The target is the chemotaxis protein CheW from Pseudomonadaceae.

Target sequence: MNPAVASVLEPGAQSSGDSEPSQFLTFTSSRETYAIDTLCVREIIEYGQVTQVPMMPDFIRGVINLRGAVVPVIDLQARFSRGITRPGSRTCIVILEVLQDGDSQVLGIVVDSVSEVIEIDLADIKPAPVIGNRIRGDFIRGMVRVRGEFLTLLQVDQVLCVSEIAGQLH

Starting binder: QNKKAAKALAVILFYIGIKLFDVAIENDISEEDFEKELKKFLKKFKKTYKGSAFAEIFSALFEFFVREYKRQRRRRRRRRR

Computed backbone of the complex, before any changes:
């Protein structure tokens, strides 16, 4: 887990000798609560100026400059086919590192707010329903109930998947 | 159908362009050399993807990355001083 994320959200989390994917960052998008594995989270920044890129679909909001690197920014709400995010005071960009076709990629996702880091027992993760999902089923890693609330755990590599788009070229 | 393929290509070129950009910045590549490498990269795709919609994508992304590279190089020079 990125030390900056740990120090902001859970300063003592680094003491665990278990690096298993049991810690998840929770956040909101379109009034729904989602979670992602903290192992792929590098940092969280306030939503700011995002430079638009010409000829992109709506879910590619643009790029930001992050300490000299150009990082693509994905509008998660738009990726879920719910229109472009209207930034508010709590809007954040969550910087992720994910594997795509064997290569590591750094990307940002726009979320409406970030909540907390929680521990999820893998045995408590249930498969997504076959029907009735509010987002594409292949975006869902699973579901878990935490303190009476259902969380949708995202399959981040599918949500951000460049290879899905490449398949449309052939 | 052609529009769908063009949008998909644009996204792919954008992601690869990002990788080229970041590698170039990390290795302190000149603006001129970055432009040459970007042209060489896009030329590979121009052989396969012909037509006005694709040509517009190549031009737009080339101009975007060249502009952003110049901007990033200017920021680095200012910080060194």
């Amino acid at each position: 887990m990125n030390p900056a994320v740990a120090s902001v959200l859970e300063p003592g989390a680094q003491s665990s000798g278990d690096s298993e994917p049991s810690q998840f960052l929770t956040f909101t998008s379109s009034r729904e609560t989602y979670a992602i594995d903290t192992l792929c989270v590098r940092e969280i920044i306030e939503y700011g100026q995002v430079t638009q890129v010409p000829m992109m679909p709506d879910f590619i909001r643009g790029v930001i400059n992050l300490r000299g690197a150009v990082v693509p920014v994905i509008d998660l709400q738009a990726r879920f086919s719910r229109g472009i995010t209207r930034p508010g005071s709590r809007t954040c960009i969550v910087i992720l590192e994910v594997l795509q076709d064997g290569d590591s990629q750094v990307l940002g996702i726009v979320v409406d707010s970030v909540s907390e880091v929680i521990e999820i027992d893998l045995a408590d993760i249930k498969p997504a329903p076959v029907i009735g999902n509010r987002i594409r089923g292949d975006f869902i890693r699973g579901m878990v109930r935490v303190r009476g609330e259902f969380l949708t755990l995202l399959q981040v590599d599918q949500v951000l998947c460049v290879s899905e788009i490449a398949g449309q070229l052939h | 159908q052609n529009k769908k393929a063009a949008k998909a290509l644009a996204v792919i070129l954008f992601y690869i362009g990002i990788k080229l950009f970041d590698v170039a910045i990390e290795n302190d590549i000149s603006e001129e050399d970055f432009e040459k490498e970007l042209k060489k990269f896009l030329k590979k795709f121009k052989k396969t993807y012909k037509g006005s919609a694709f040509a517009e994508i190549f031009s737009a992304l080339f101009e975007f990355f060249v502009r952003e590279y110049k901007r990033q190089r200017r920021r680095r020079r200012r910080r060194r001083r």

All structures and outcomes here are predictions, with no measured affinities behind them.

Problem: In the binder's first helix, Ala10 rests on target Met55, Ile18 contacts target Val70 and Pro72, and Lys19 forms a salt bridge with target Asp103. What follows from Ala10 to Leu, Ile18 to Met and Lys19 to Leu?

Solution: Predicted affinity is far lower, and no reliable pose emerges. Leucine cannot keep the salt bridge, and may be too bulky at position 10.

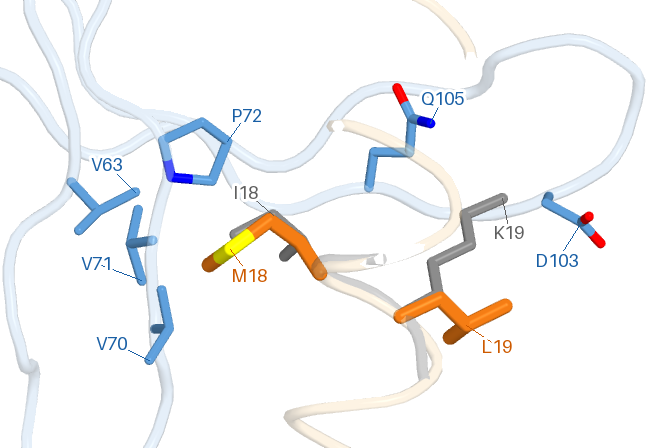
Lys19 to Leu and Ile18 to Met, overlaid on the earlier pose near target Val70, Pro72 and Asp103, with old side chains gray, new ones orange and target residues blue. In every panel, a dashed line is a polar contact in that particular model; some don't hold up in repeat predictions, and the text doesn't count them.

Problem: Ala10 touches target Met55, loop residue Tyr49 meets target Leu169, and Arg75 in the third helix grazes target Asn65. How do Ala10 to Val, Tyr49 to Val and Arg75 to Asn fare?

Solution: They are predicted to destabilize the complex. Val10 adds target Met56, but Val49 and Asn75 make no lasting contact. Binder Ile12 also loses Leu169, and binder Leu61 loses Met56, so the losses probably outweigh the gain.

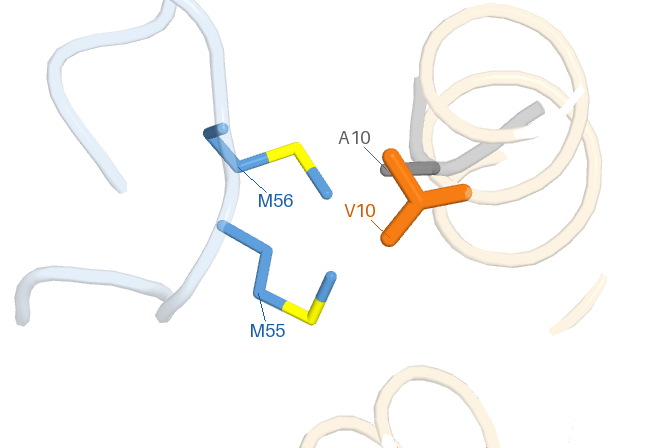
Ala10 to Val beside target Met55 and Met56.

Problem: Lys7 has no stable partner, while Gln72 hydrogen-bonds to target Asn65 and the Gly68 backbone. What comes of Lys7 to Met and Gln72 to Val?

Solution: The pair is predicted to be advantageous and becomes the running best. Met7 lies against target Pro57, and Val72 stays against Gly68 without the hydrogen bonds. Added nonpolar contact may more than repay their loss.

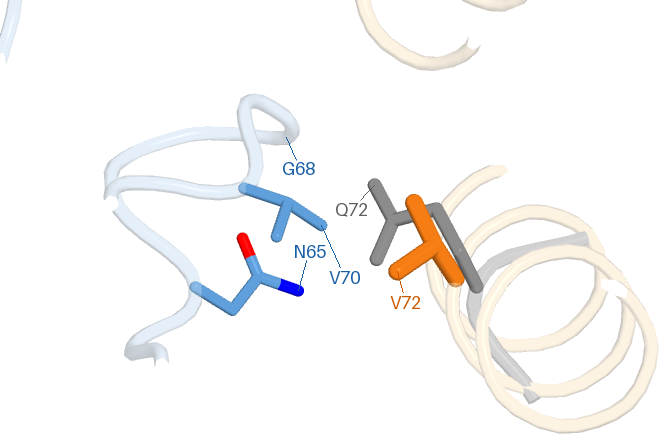
Gln72 to Val near target Asn65, Gly68 and Val70.

Problem: Lys4 lacks a steady contact, Ala8 sits against target Ala166 and Leu169, and Ala10 skims target Met55 and Met56. What about Lys4 to Phe, Ala8 to Gln and Ala10 to Ser?

Solution: This mutant is predicted to be severely damaging. Phe4 only brushes target Gln168, although Gln8 hydrogen-bonds to Gln168 and the target's Ile165 backbone, and Ser10 to the Met55 backbone. These bonds may not repay the cost of stripping water from polar groups.

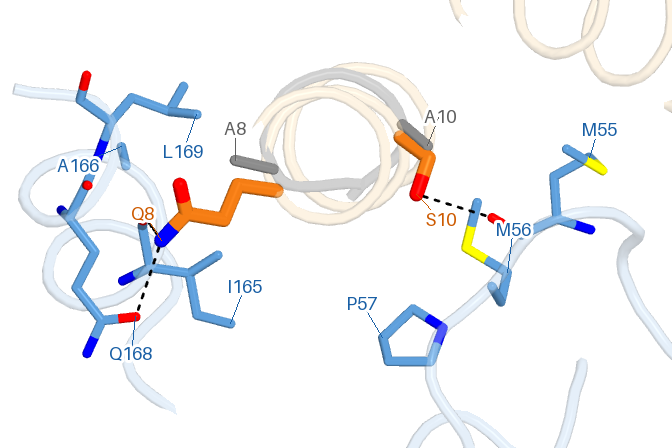
Ala8 to Gln and Ala10 to Ser with target Met55, Ile165 and Gln168.

Problem: Tyr15 contacts target Gln105, Leu107 and Val162, while Ile18 and Phe21 share target Val70. How does the complex respond to Tyr15 to Phe, Ile18 to Asn and Phe21 to His?

Solution: Predicted affinity falls steeply, and the binder finds no dependable placement. Polar side chains probably suit Val70 poorly, though the loss of the tyrosine hydroxyl cannot be judged separately.

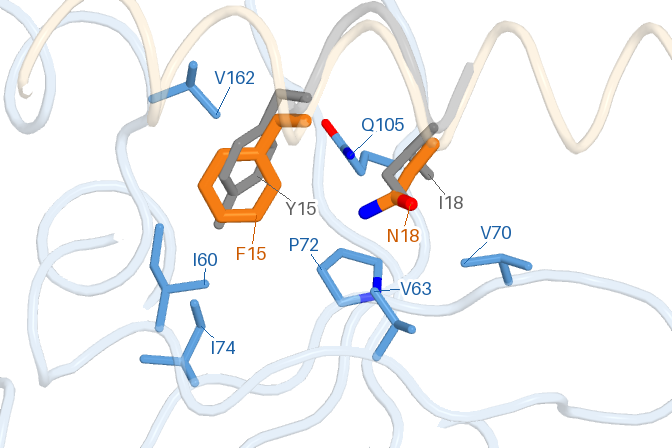
Tyr15 to Phe and Ile18 to Asn, overlaid on the earlier pose near target Val70, Pro72 and Gln105.

Problem: Ile18 and Phe21 cover target Val70, and Glu68 just reaches target Thr51. What is the effect of Ile18 to Lys, Phe21 to His and Glu68 to Pro?

Solution: Strong destabilization is predicted, again with an uncertain pose. Lysine brings charge to a nonpolar patch, and proline may disrupt the binder's third helix.

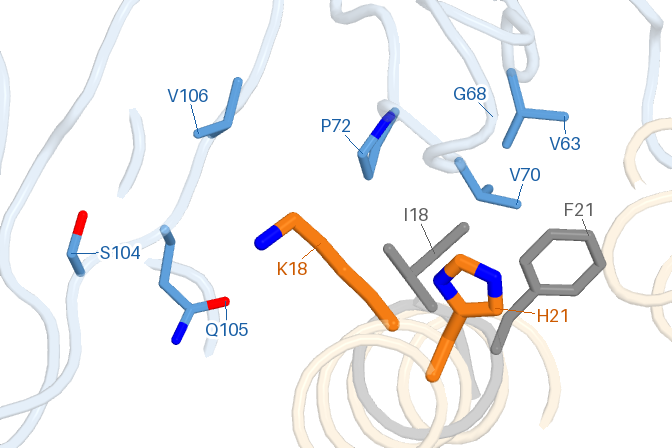
Ile18 to Lys and Phe21 to His near target Val63, Val70 and Pro72.

Problem: Tyr15 spans target Gln105, Leu107 and Val162, Ala60 meets target Pro54, and Arg71 grazes target Thr51 and Asn65. Where do Tyr15 to Thr, Ala60 to Asp and Arg71 to Thr lead?

Solution: They lead to much lower predicted affinity. Thr15 only skims Val162, Asp60 sets a charge against Pro54, and Thr71 has no lasting partner. Losing the large ring likely leaves hydrophobic surface uncovered.

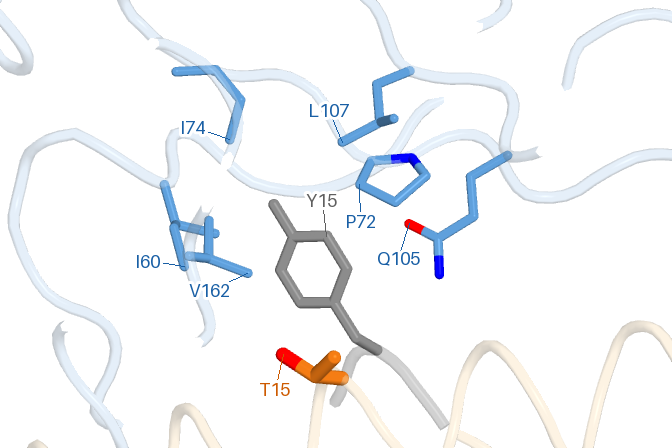
Tyr15 to Thr near target Gln105, Leu107 and Val162.

Problem: Ala5 and second-helix Lys43 make no steady target contact, and Ile57 lies on target Met55. What do Ala5 to Arg, Lys43 to Ala and Ile57 to Val do?

Solution: They are predicted to stabilize the complex and are carried forward. Arg5 lightly touches target Gln168, Leu169 and His170, Val57 keeps Met55, and Ala43 stays clear. Binder Ala8 gains target Ile165, suggesting a closer fit against the target's final helix.

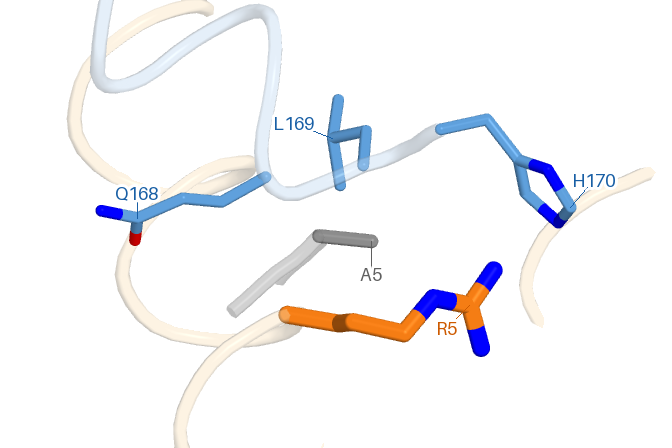
Ala5 to Arg beside target Gln168, Leu169 and His170.

Problem: Ile16, in the first helix, has no regular target partner. Does Ile16 to Asp matter?

Solution: Predicted affinity is higher, making this the running best. Asp16 has no partner either, although binder Val11 gains target Met56. The benefit seems indirect, and the contacts do not establish its cause.

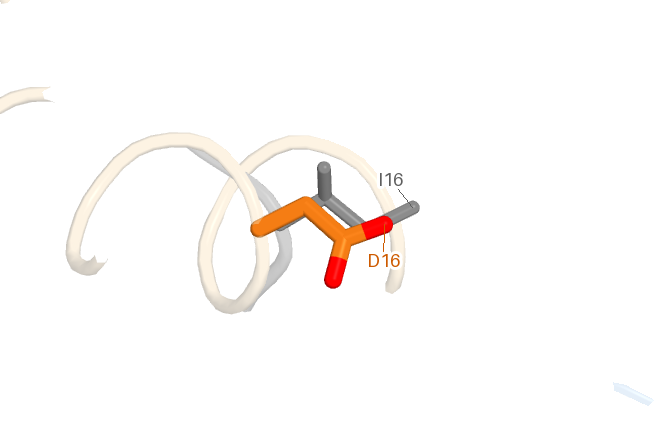
Ile16 to Asp, with no target residue close enough to draw.

Problem: Ala8 nestles against target Ile165, Gln168 and Leu169, Asp22 brushes target Ala69 and Val70, and Ile25 brushes target Gly68. How do Ala8 to Val, Asp22 to Gln and Ile25 to Leu compare?

Solution: The mutant is predicted to be damaging. Val8 and Leu25 keep the same neighbors, and Gln22 hydrogen-bonds to the Val70 backbone. However, binder Arg5 loses its packing against Leu169, and binder Val11 loses target Met56 and Val162. Extra bulk at position 8 may displace the helix.

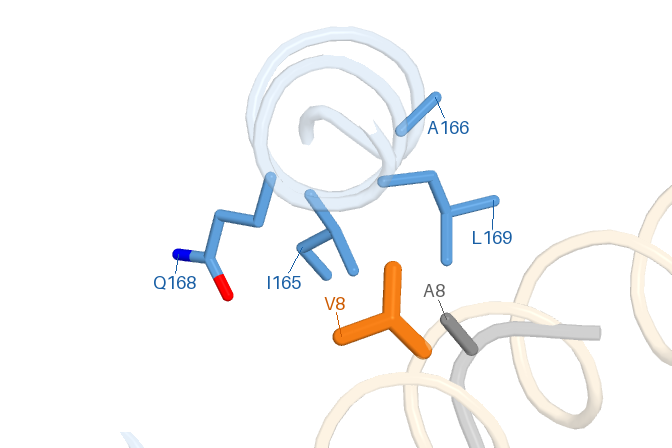
Ala8 to Val against target Ile165, Ala166, Gln168 and Leu169.

Problem: Asp22 skims target Ala69 and Val70, Glu68 skims target Thr51, and Lys70 has no steady partner. What results from Asp22 to Asn, Glu68 to Ile and Lys70 to Arg?

Solution: The set is predicted to be advantageous and joins the running best. Asn22 settles against Ala69 and Val70, hydrogen-bonding to the latter's backbone. Ile68 grazes Thr51 and Val70, Arg70 stays clear, and binder Val11 loses target Met56. Removing negative charge near Val70 may help, but Gln22 forms the same backbone bond in a mutant that fares worse.

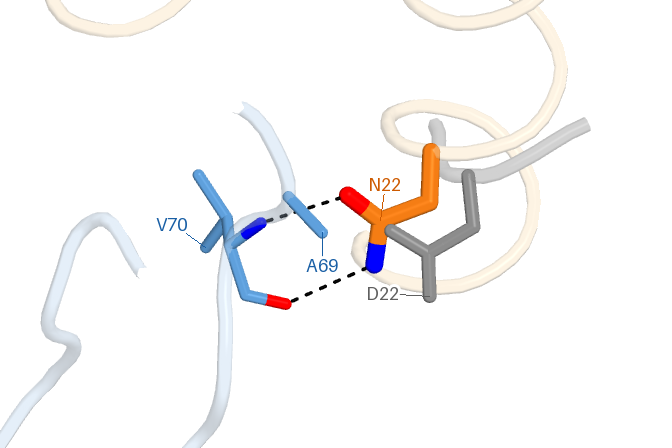
Asp22 to Asn beside target Ala69 and Val70.

Problem: Ile68 makes only light contact with target Thr51 and Val70. What happens with Ile68 to Trp?

Solution: Predicted affinity is lower, even though Trp68 presses against target Thr51, Val63, Asn65 and Val70. The contacts alone do not explain this, but the large ring may crowd the site.

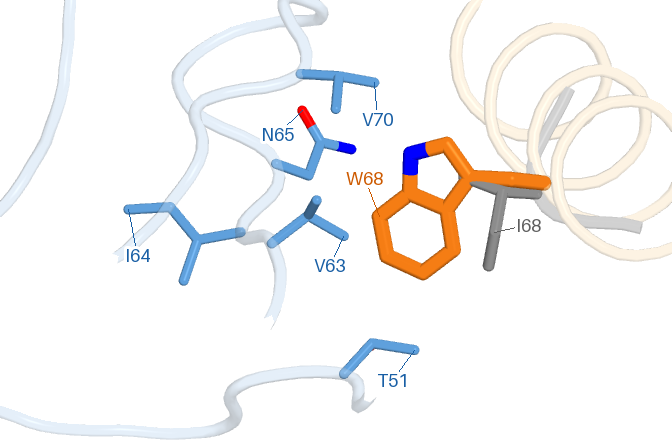
Ile68 to Trp among target Thr51, Val63, Asn65 and Val70.

Problem: Leu61 touches target Pro54, and Phe64 covers target Val53, Pro54 and Val63. What is the result of Leu61 to Ile and Phe64 to Ala?

Solution: The pair is predicted to be tolerated, with little change, and is not adopted. Ile61 makes only glancing contacts, and Ala64 retains just Pro54. Binder Phe14, Ile18 and Ile68 gain packing against target Gly62, Val63 and Thr51, respectively, which may compensate.

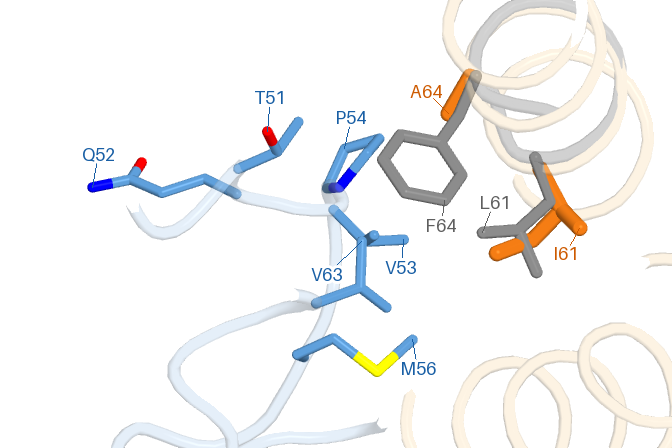
Phe64 to Ala and Leu61 to Ile near target Val53, Pro54 and Val63.

Problem: Lys4 grazes target Gln168, Ala8 meets target Ile165, Gln168 and Leu169, and Phe64 meets target Val53, Pro54 and Val63. How do Lys4 to Ser, Ala8 to Asn and Phe64 to Leu perform?

Solution: They are predicted to destabilize the complex greatly. Ser4 loses touch, Asn8 only skims Ile165, Leu64 keeps just Val53, and binder Arg5, Ala10 and Val11 all lose packing. Since the Ala64 mutant is tolerated, polar Asn8 is a likelier cause than loss of the ring.

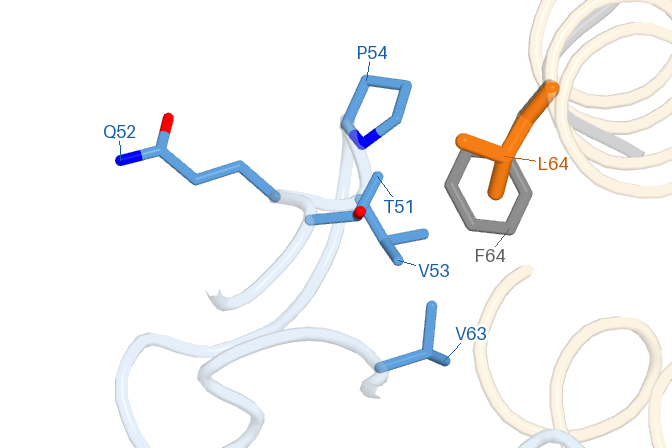
Phe64 to Leu near target Val53, Pro54 and Val63.

Problem: Ala10 touches target Met55, Val11 fits among target Pro57, Ile60, Val162 and Ile165, and Ala60 meets target Pro54 and Met55. What follows from Ala10 to Ser, Val11 to Thr and Ala60 to Gly?

Solution: Predicted affinity drops. Ser10 hydrogen-bonds to the Met55 backbone, but Thr11 loses Val162 and Gly60 only grazes Pro54. A hydroxyl probably suits the greasy pocket around position 11 poorly, and glycine may loosen the helix.

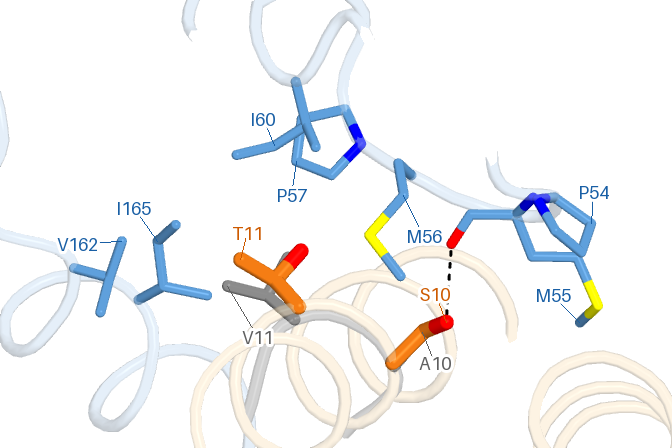
Val11 to Thr and Ala10 to Ser near target Met55, Pro57, Ile60 and Val162.

Problem: Arg5 hydrogen-bonds to the target's Leu169 backbone, Phe14 sits among target Val53, Met56, Ile60, Val63 and Pro72, and Phe64 covers target Val53, Pro54 and Val63. What comes of Arg5 to Leu, Phe14 to Asn and Phe64 to Ile?

Solution: The mutations are predicted to be highly damaging, leaving no trustworthy pose. Small, polar asparagine probably cannot fill the hydrophobic pocket, and leucine cannot reproduce arginine's hydrogen bond.

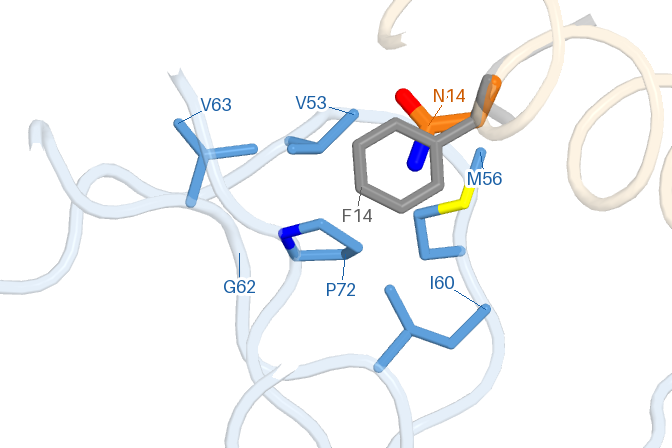
Phe14 to Asn, overlaid on the earlier pose among target Val53, Met56, Ile60, Val63 and Pro72.

The best design overall carries Ala5 to Arg, Lys7 to Met, Ile16 to Asp, Asp22 to Asn, Lys43 to Ala, Ile57 to Val, Glu68 to Ile, Lys70 to Arg and Gln72 to Val. Its predicted affinity is far higher than the starting binder's, and its interface is modelled with confidence.

Final binder: QNKKRAMALAVILFYDGIKLFNVAIENDISEEDFEKELKKFLAKFKKTYKGSAFAEVFSALFEFFVRIYRRVRRRRRRRRR

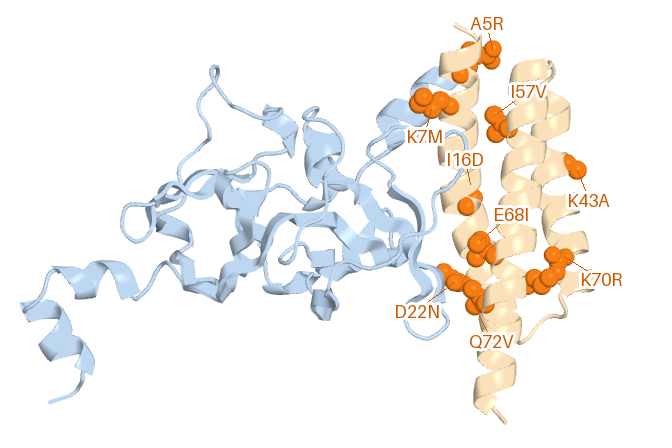
The final complex, with the target pale blue, the binder pale orange and mutated side chains as orange spheres.

The predictions favor a largely nonpolar binder face, though most mutations are tested only in groups. The first helix carries the center, with Val11, aromatic Phe14 and Tyr15, and hydrophobic Ile18 and Phe21 covering a target surface that includes Ile60, Val70, Pro72 and Val162. Small alanines suit binder positions 8, 10 and 60, close against the target's final helix and Met55 loop. Binder Met7 extends the packing to target Pro57, while Phe64 appears replaceable when its neighbors compensate.

Polar groups are favored at the rim, where binder Arg5 and Asn22 bond to the target backbone, and at position 16, off the interface. The predictions argue against polar side chains in the center, bulk at the alanine positions and tryptophan at binder position 68, even when these add hydrogen bonds or contacts.